The target was the fimbrial protein MyfA from Yersinia enterocolitica.

Target sequence: EPTVINSKDISATKTVKEGGSFSVEFKATENEIVSGKLDADTPAFHLVMSDSGEHKGWNVRPTGASEGGQMVSADGTRVDLHTNELSWDNDHWWIDDGSERVEATFFLAAGDEVKAGEYQFTGRVEEYVE

Starting minibinder sequence: QRKEETIFYFDIFIPYEDYKGSKEKRKAIIKKAKAELEKEAEAFLEEEKKKGVKKARLRYGTKYEGGDMQIRAQLTVTRLV

Structure prediction before any mutation:
């Protein structure tokens, strides 16, 4: 019988989408973020929205604790997210882009102070016409 | 019988130094900029209406590059051709 000397749990999610061309992928970026004052815009999440069907654009709406466009830790610490690929208006990001594939990187702004913790973002992707 | 869309952009650029270290300043600057952009876009639209406008939509956006902000109003005007 083997002796276990180390272990680590692993988990991943695989989405099986409804038949059609619409898909969304949202993941944390691979870079490490160290607590303290950020010296550069620092990636945190990456979004890919795809549809080969006709459309005018996309909305990305933060939901729940993330309303206002923030990632949130279990202890309630909130950090603003920004992106260059989408425009923020009031309570959501948007883009008028009928291309089959749109990507956006969400980042923490240079100069922001970031406390150590495990942060989560939740949101809703909406595809629109007209 | 066809519709034609024209998109007009109105921008305010804010250097990072104007709000560096203050989320409150950042929010206030964005709010003020949106108000100024609204006035500019609405004045422009009033002139465009003299040429015939079927529909108009105004959307706002803020984008960042190294902390510098581009605050934009996007006015989409639809006309019949």
């Amino acid at each position: 019988e083997p002796t276990v000397i180390n272990s680590k749990d692993i988990s991943a999610t695989k989405t099986v989408k409804e038949g059609g061309s619409f898909s969304v992928e949202f993941k944390a970026t691979e870079n490490e973020i160290v607590s303290g004052k950020l010296d550069a815009d620092t990636p945190a999440f990456h979004l890919v929205m795809s549809d080969s069907g006709e459309h005018k654009g996309w909305n990305v709406r933060p939901t729940g604790a993330s309303e206002g466009g923030q990632m949130v830790s279990a202890d309630g610490t909130r950090v603003d997210l920004h992106t260059n690929e989408l425009s923020w208006d009031n309570d959501h990001w948007w883009i008028d882009d009928g291309s089959e594939r749109v990507e956006a990187t969400f980042f923490l702004a240079a100069g922001d102070e970031v406390k150590a913790g495990e942060y989560q973002f939740t949101g809703r992707v909406e595809e629109y016409v007209e | 019988q066809r519709k034609e869309e024209t998109i007009f952009y109105f921008d305010i650029f804010i250097p990072y130094e104007d709000y560096k270290g203050s989320k409150e300043k950042r929010k206030a600057i964005i709010k003020k900029a949106k108000a100024e952009l609204e006035k500019e876009a609405e004045a422009f639209l009033e002139e465009e209406k003299k040429k015939g406008v079927k529909k108009a939509r105004l959307r706002y956006g803020t984008k960042y590059e190294g902390g510098d902000m581009q605050i934009r109003a996007q006015l989409t005007v639809t006309r019949l051709v």

All structures and outcomes here were computed by a predictive model, and no binding was measured.

The first candidate carried Tyr60→Arg in the binder's second strand, and predicted binding was unchanged. The starting design could not be placed reliably on MyfA, and trading an aromatic ring for a positive charge did not alter that. The start remained the template for further mutations.

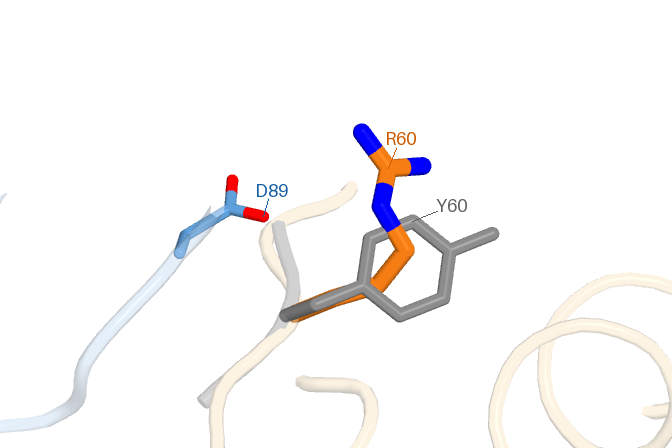
Tyr60→Arg near MyfA Asp89, with the old side chain in gray, the new one in orange and the target in blue. Dashes in these pictures mark polar contacts in a single prediction; a bond that most other predictions lack is treated as absent in the text.

Lys63→Thr, further along that strand, had a neutral predicted effect. Threonine generally suits strands, but the binder still lacked a dependable position on the target.

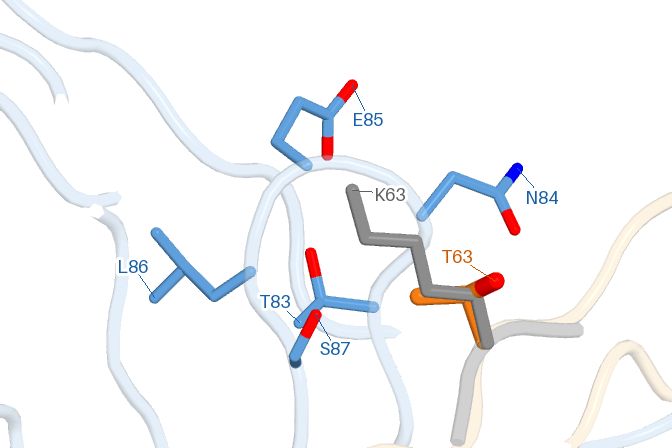
Lys63→Thr beside the MyfA stretch from Thr83 to Ser87.

Thr62→Val in the second strand was combined with the loop mutations Glu65→Asn and Gly67→Asn. The modelled interface was as poor as before. Removing a hydroxyl, a negative charge and a flexible glycine yielded no trustworthy contacts, and none of the mutations was kept.

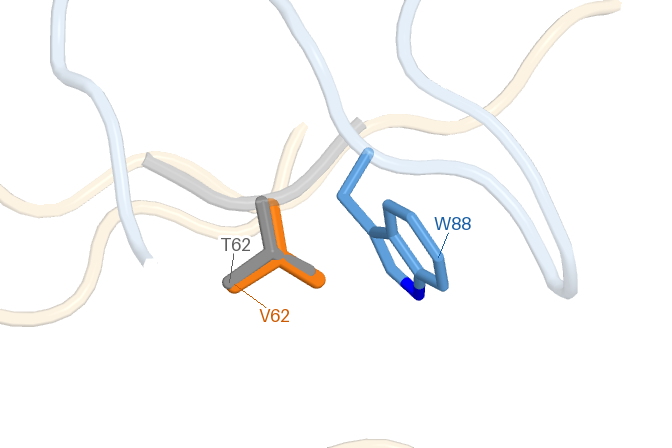
Thr62→Val with MyfA Trp88.

With Arg57→Ser, predicted binding again stayed level. A small polar residue replaced a long cationic one in the second strand, but the complex remained too uncertain to interpret.

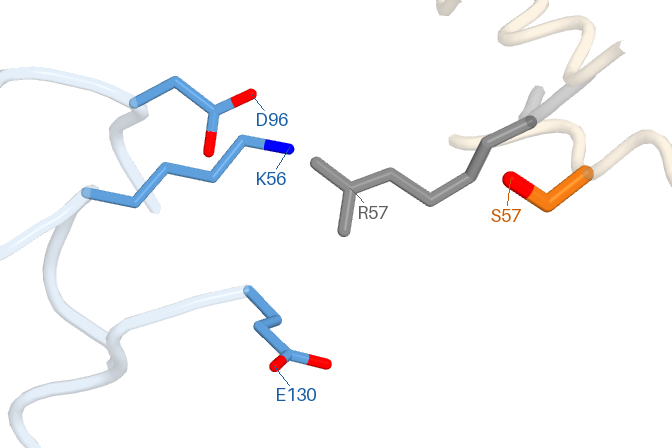
Arg57→Ser with MyfA Lys56, Asp96 and Glu130.

Lys63→Arg in the second strand and Tyr64→Phe in the adjoining loop made no difference to predicted binding. These conservative mutations preserved the charge and the ring, and the binder's placement stayed unresolved. The starting design was still the template.

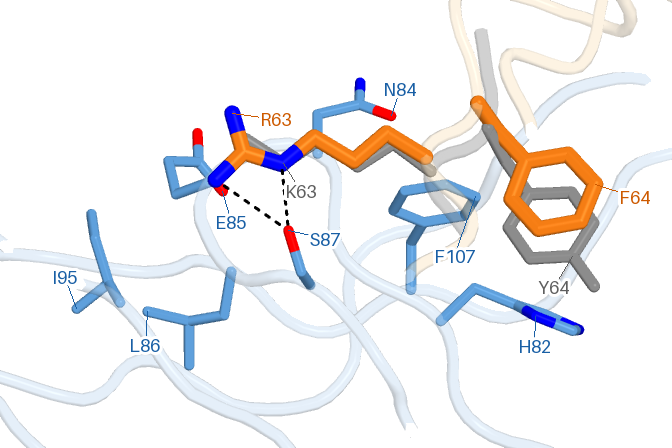
Tyr64→Phe and Lys63→Arg among MyfA residues including His82, Asn84, Leu86 and Phe107.

The next candidate paired Tyr60→Lys with Gln74→Phe in the third strand. Predicted affinity increased, and a defined complex emerged. Lys60 formed a salt bridge with MyfA Asp89 and a backbone hydrogen bond to MyfA Trp94, while Phe74 rested against the same tryptophan. A phenyl ring plausibly covered the indole better than a polar glutamine could, although this candidate did not separate the two mutations. Both entered the template.

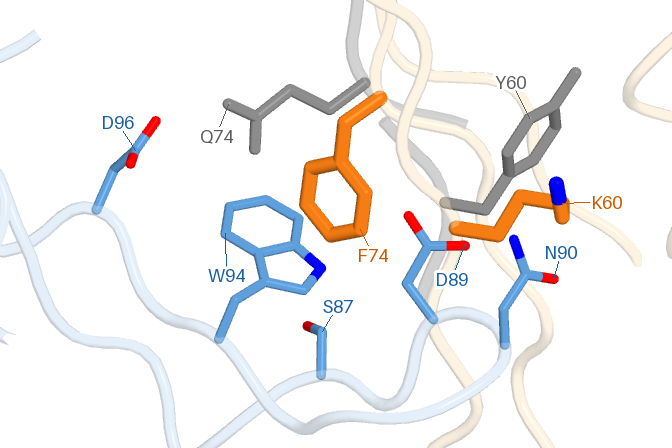
Tyr60→Lys and Gln74→Phe with MyfA Asp89, Trp94 and their neighbours.

Lys34→Ile in the first helix, together with Arg59→His and Gly61→Trp in the second strand, reduced predicted binding. In the template, Arg59 had lain against MyfA Trp94, paired with its Asp96 and hydrogen bonded to its Asn59, His92 and Tyr128. Lys34 and Gly61 had both grazed MyfA Trp88. The candidate had no reliable placement, perhaps because histidine lacked arginine's reach and charge, or because tryptophan crowded the space beside the strand. It was set aside.

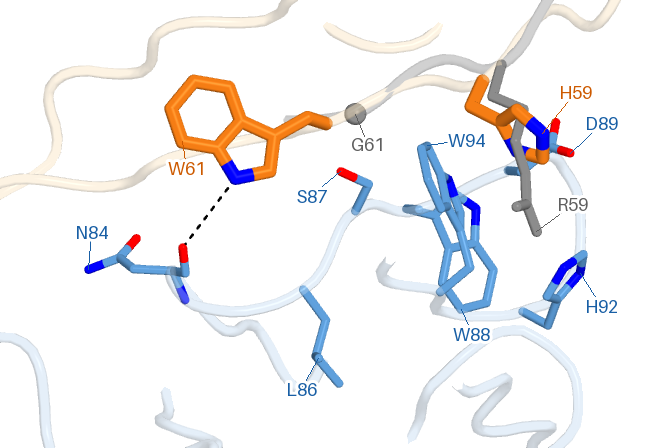
Arg59→His and Gly61→Trp near MyfA Ser87, Trp88, His92 and Trp94.

Lys23→Ala in the first helix, Lys60→Tyr in the second strand and Tyr64→Leu in the loop were tried together, and the modelled interface improved greatly. Leu64 gave up tyrosine's hydrogen bond to MyfA His82 but nestled against both that histidine and MyfA Phe107, keeping the backbone bond to MyfA Asn84. The restored Tyr60 leaned on MyfA Asp89 in place of the salt bridge and retained the backbone bond to MyfA Trp94. Position 23 left MyfA Asp112 and only brushed MyfA Asp80.

Elsewhere, binder Arg26 met MyfA His82 and Gly66 gained a backbone hydrogen bond to MyfA Asp41, while Arg59 lost its bonds to MyfA Asn59 and Tyr128. Leucine's fit against the aromatic patch was a plausible contributor, but the credit belonged to the set, which became the template.

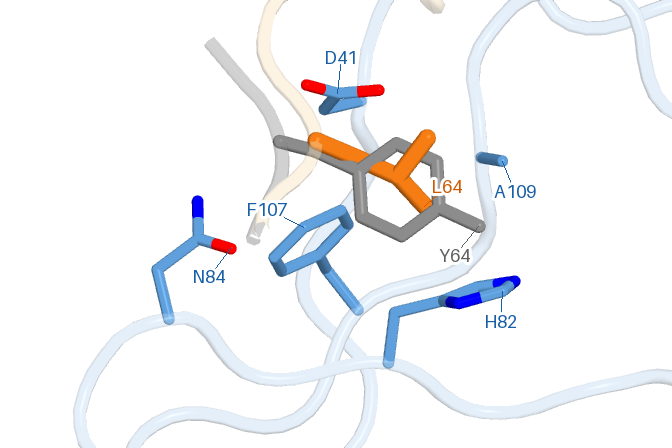
Tyr64→Leu with MyfA Asp41, His82, Asn84, Phe107 and Ala109.

The loop mutation Glu65→Asn had a negative predicted effect and was dropped. Either side chain made only glancing contact with MyfA Asp41. Binder Lys55 and Arg57 gained salt bridges to MyfA Glu130 and Asp96, respectively, while Lys27 lost its bridge to MyfA Asp80. These changes did not clearly explain the decline.

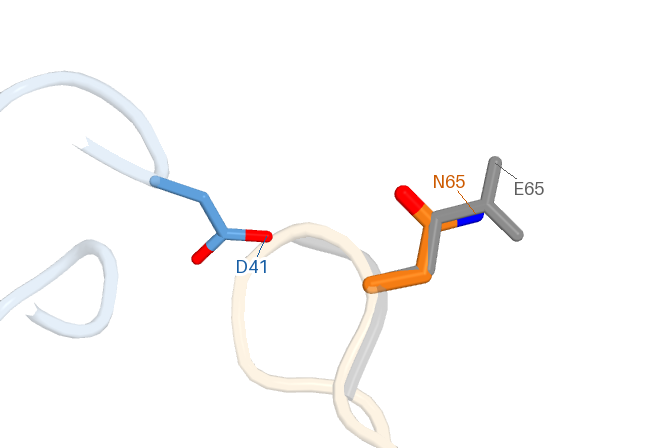
Glu65→Asn beside MyfA Asp41.

Arg59→Val and Phe74→Trp, in the second and third strands, were predicted to destabilize the complex severely. Both original residues had contacted MyfA Trp94, and the arginine had also paired with MyfA Asp96. After the mutations, the binder had no settled position. Valine could not supply the salt bridge, and the larger indole may have fitted poorly, so either could have been responsible. The template was retained.

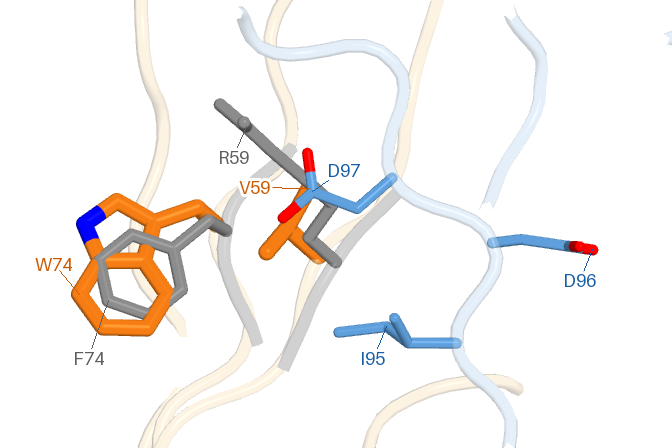
Arg59→Val and Phe74→Trp near MyfA Ile95, Asp96 and Asp97, with the old binder laid onto the new pose.

When Phe74→Ile was made alone, predicted affinity decreased sharply. Isoleucine still touched MyfA Trp94, and backbone hydrogen bonds appeared from Tyr60 to MyfA Asp89 and from Thr62 to MyfA Trp88, although binder Glu5 lost its salt bridge to MyfA Lys56. The result suggested that a flat ring matched the tryptophan better than a branched aliphatic group did. Phe74 stayed.

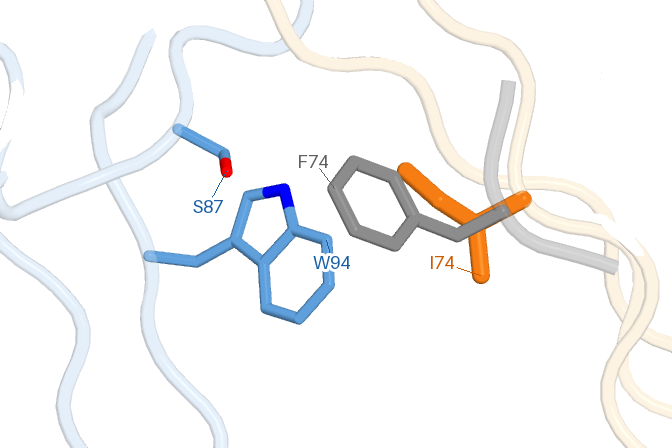
Phe74→Ile with MyfA Ser87 and Trp94.

Ile30→Glu, in the first helix, improved predicted binding. Isoleucine had made no consistent target contact, whereas glutamate hydrogen bonded to MyfA Trp88 and the backbone of MyfA Asn90, possibly outweighing repulsion from nearby MyfA Asp89. The binder also shifted. Its Tyr16 reached the target's His82, Ala109 and Asp112, while Arg26 let go of MyfA His82 and Asp112, and Glu5 parted from MyfA Lys56. Glu30 was carried forward.

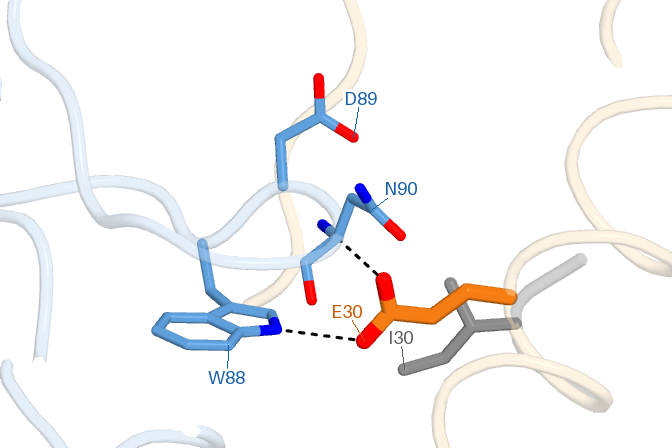
Ile30→Glu with MyfA Trp88, Asp89 and Asn90, the old binder superimposed on the new pose.

With Arg26→Asn and Lys27→Gln in the same helix, the modelled interface deteriorated badly. Arg26 had formed a salt bridge with MyfA Asp80 and a hydrogen bond to the backbone of MyfA Gly68, while Lys27 had just skimmed MyfA Asn90. The candidate could no longer be positioned with confidence, probably because shorter, neutral amides did not complement this acidic surface. Neither was adopted.

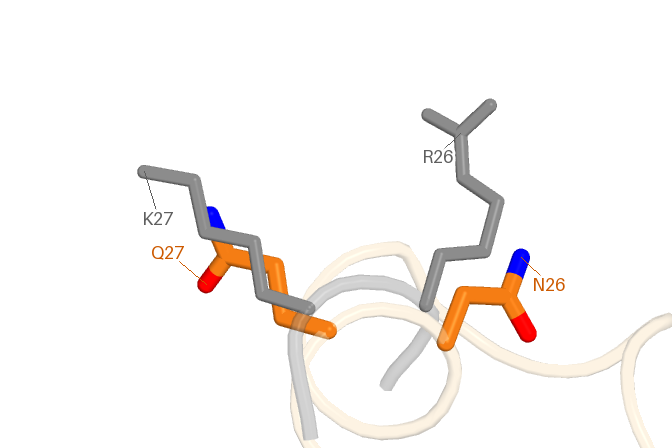
Arg26→Asn and Lys27→Gln, with the old binder overlaid on the new pose and no MyfA residue close enough to draw.

Glu65→Pro was predicted to stabilize the complex. Glutamate had no persistent contact in this template, and proline only lightly touched MyfA Asn84, but the binder moved again. Tyr16 exchanged its previous partners for contact with MyfA Ala110 and a hydrogen bond to that residue's backbone, and Arg26 returned to MyfA His82. Since asparagine here had been unfavorable in an earlier template, stiffening of the loop seemed a likelier cause than removal of the charge. Pro65 joined the template.

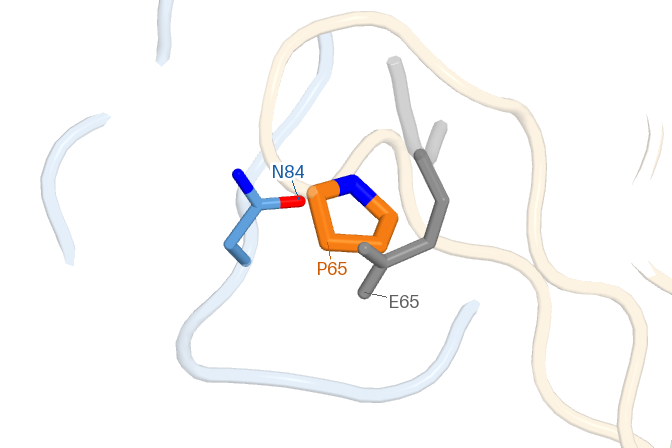
Glu65→Pro beside MyfA Asn84.

Gly21→Leu in a loop, with Thr62→Val and Lys63→Thr in the second strand, strongly reduced predicted binding. Leu21 lost glycine's faint contacts with MyfA Gly111 and Asp112. Val62 preserved the backbone pairing with MyfA Trp88 and added packing against it. Thr63 still touched MyfA Asn84 but lacked lysine's hydrogen bond to that residue's backbone and its contact with MyfA Leu86. The shorter reach at position 63 may have mattered, though its effect was not isolated here. The template stood.

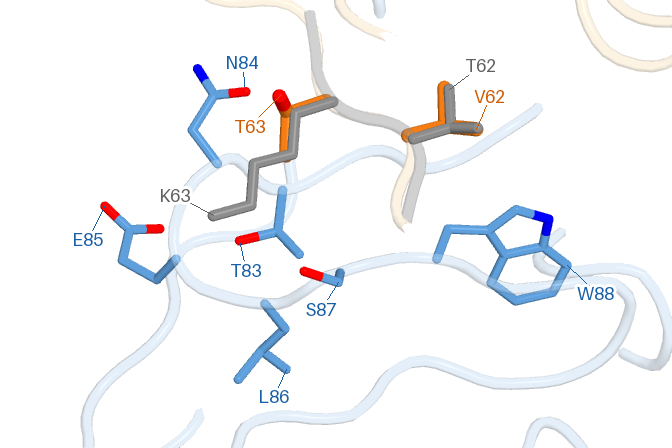
Lys63→Thr and Thr62→Val along the MyfA stretch from Thr83 to Trp88.

The best design overall differed from the start by Lys23→Ala, Ile30→Glu, Tyr64→Leu, Glu65→Pro and Gln74→Phe. Its predicted binding was greatly improved, and its interface was modelled with confidence.

Final sequence: QRKEETIFYFDIFIPYEDYKGSAEKRKAIEKKAKAELEKEAEAFLEEEKKKGVKKARLRYGTKLPGGDMQIRAFLTVTRLV

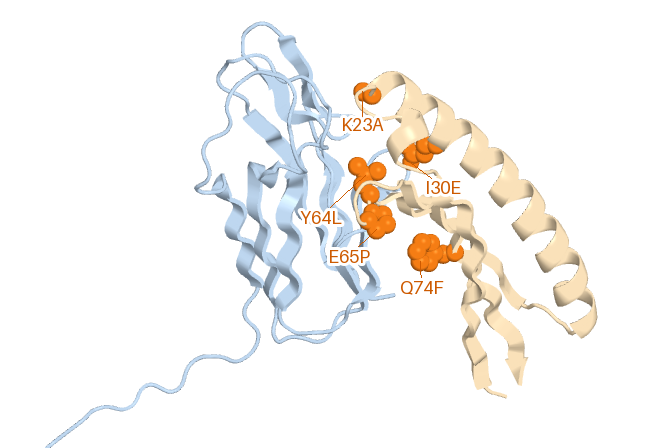
The final complex, with MyfA in pale blue, the binder in pale orange and the side chains that differ from the start as orange spheres.

Taken together, the predictions favored a binder strand and loop held by backbone hydrogen bonds, from Tyr60 to MyfA Asp89 and Trp94, from Thr62 to MyfA Trp88, and from Leu64 to MyfA Asn84. Around this backbone they favored phenylalanine at 74 against MyfA Trp94, arginine at 59 spanning MyfA Trp94 and Asp96, a long lysine at 63 along MyfA Asn84 and Leu86, and leucine at 64 against MyfA His82 and Phe107. Of these, only Phe74 was tested alone in a defined complex.

On the helix, the preferred design offered positive charges to the target's aspartates: Arg26 to MyfA Asp80 and Asp112, Lys27 to MyfA Asp80, and Lys34 to MyfA Asp89. Binder Tyr16 added a loop contact at MyfA Ala110. Glutamate at 30 and proline at 65 each raised predicted affinity, although neither was among the main final contacts. The predictions argued against isoleucine at 74, asparagine at 65, and combinations that replaced Arg59, neutralized positions 26 and 27, or shortened Lys63 alongside changes at 21 and 62.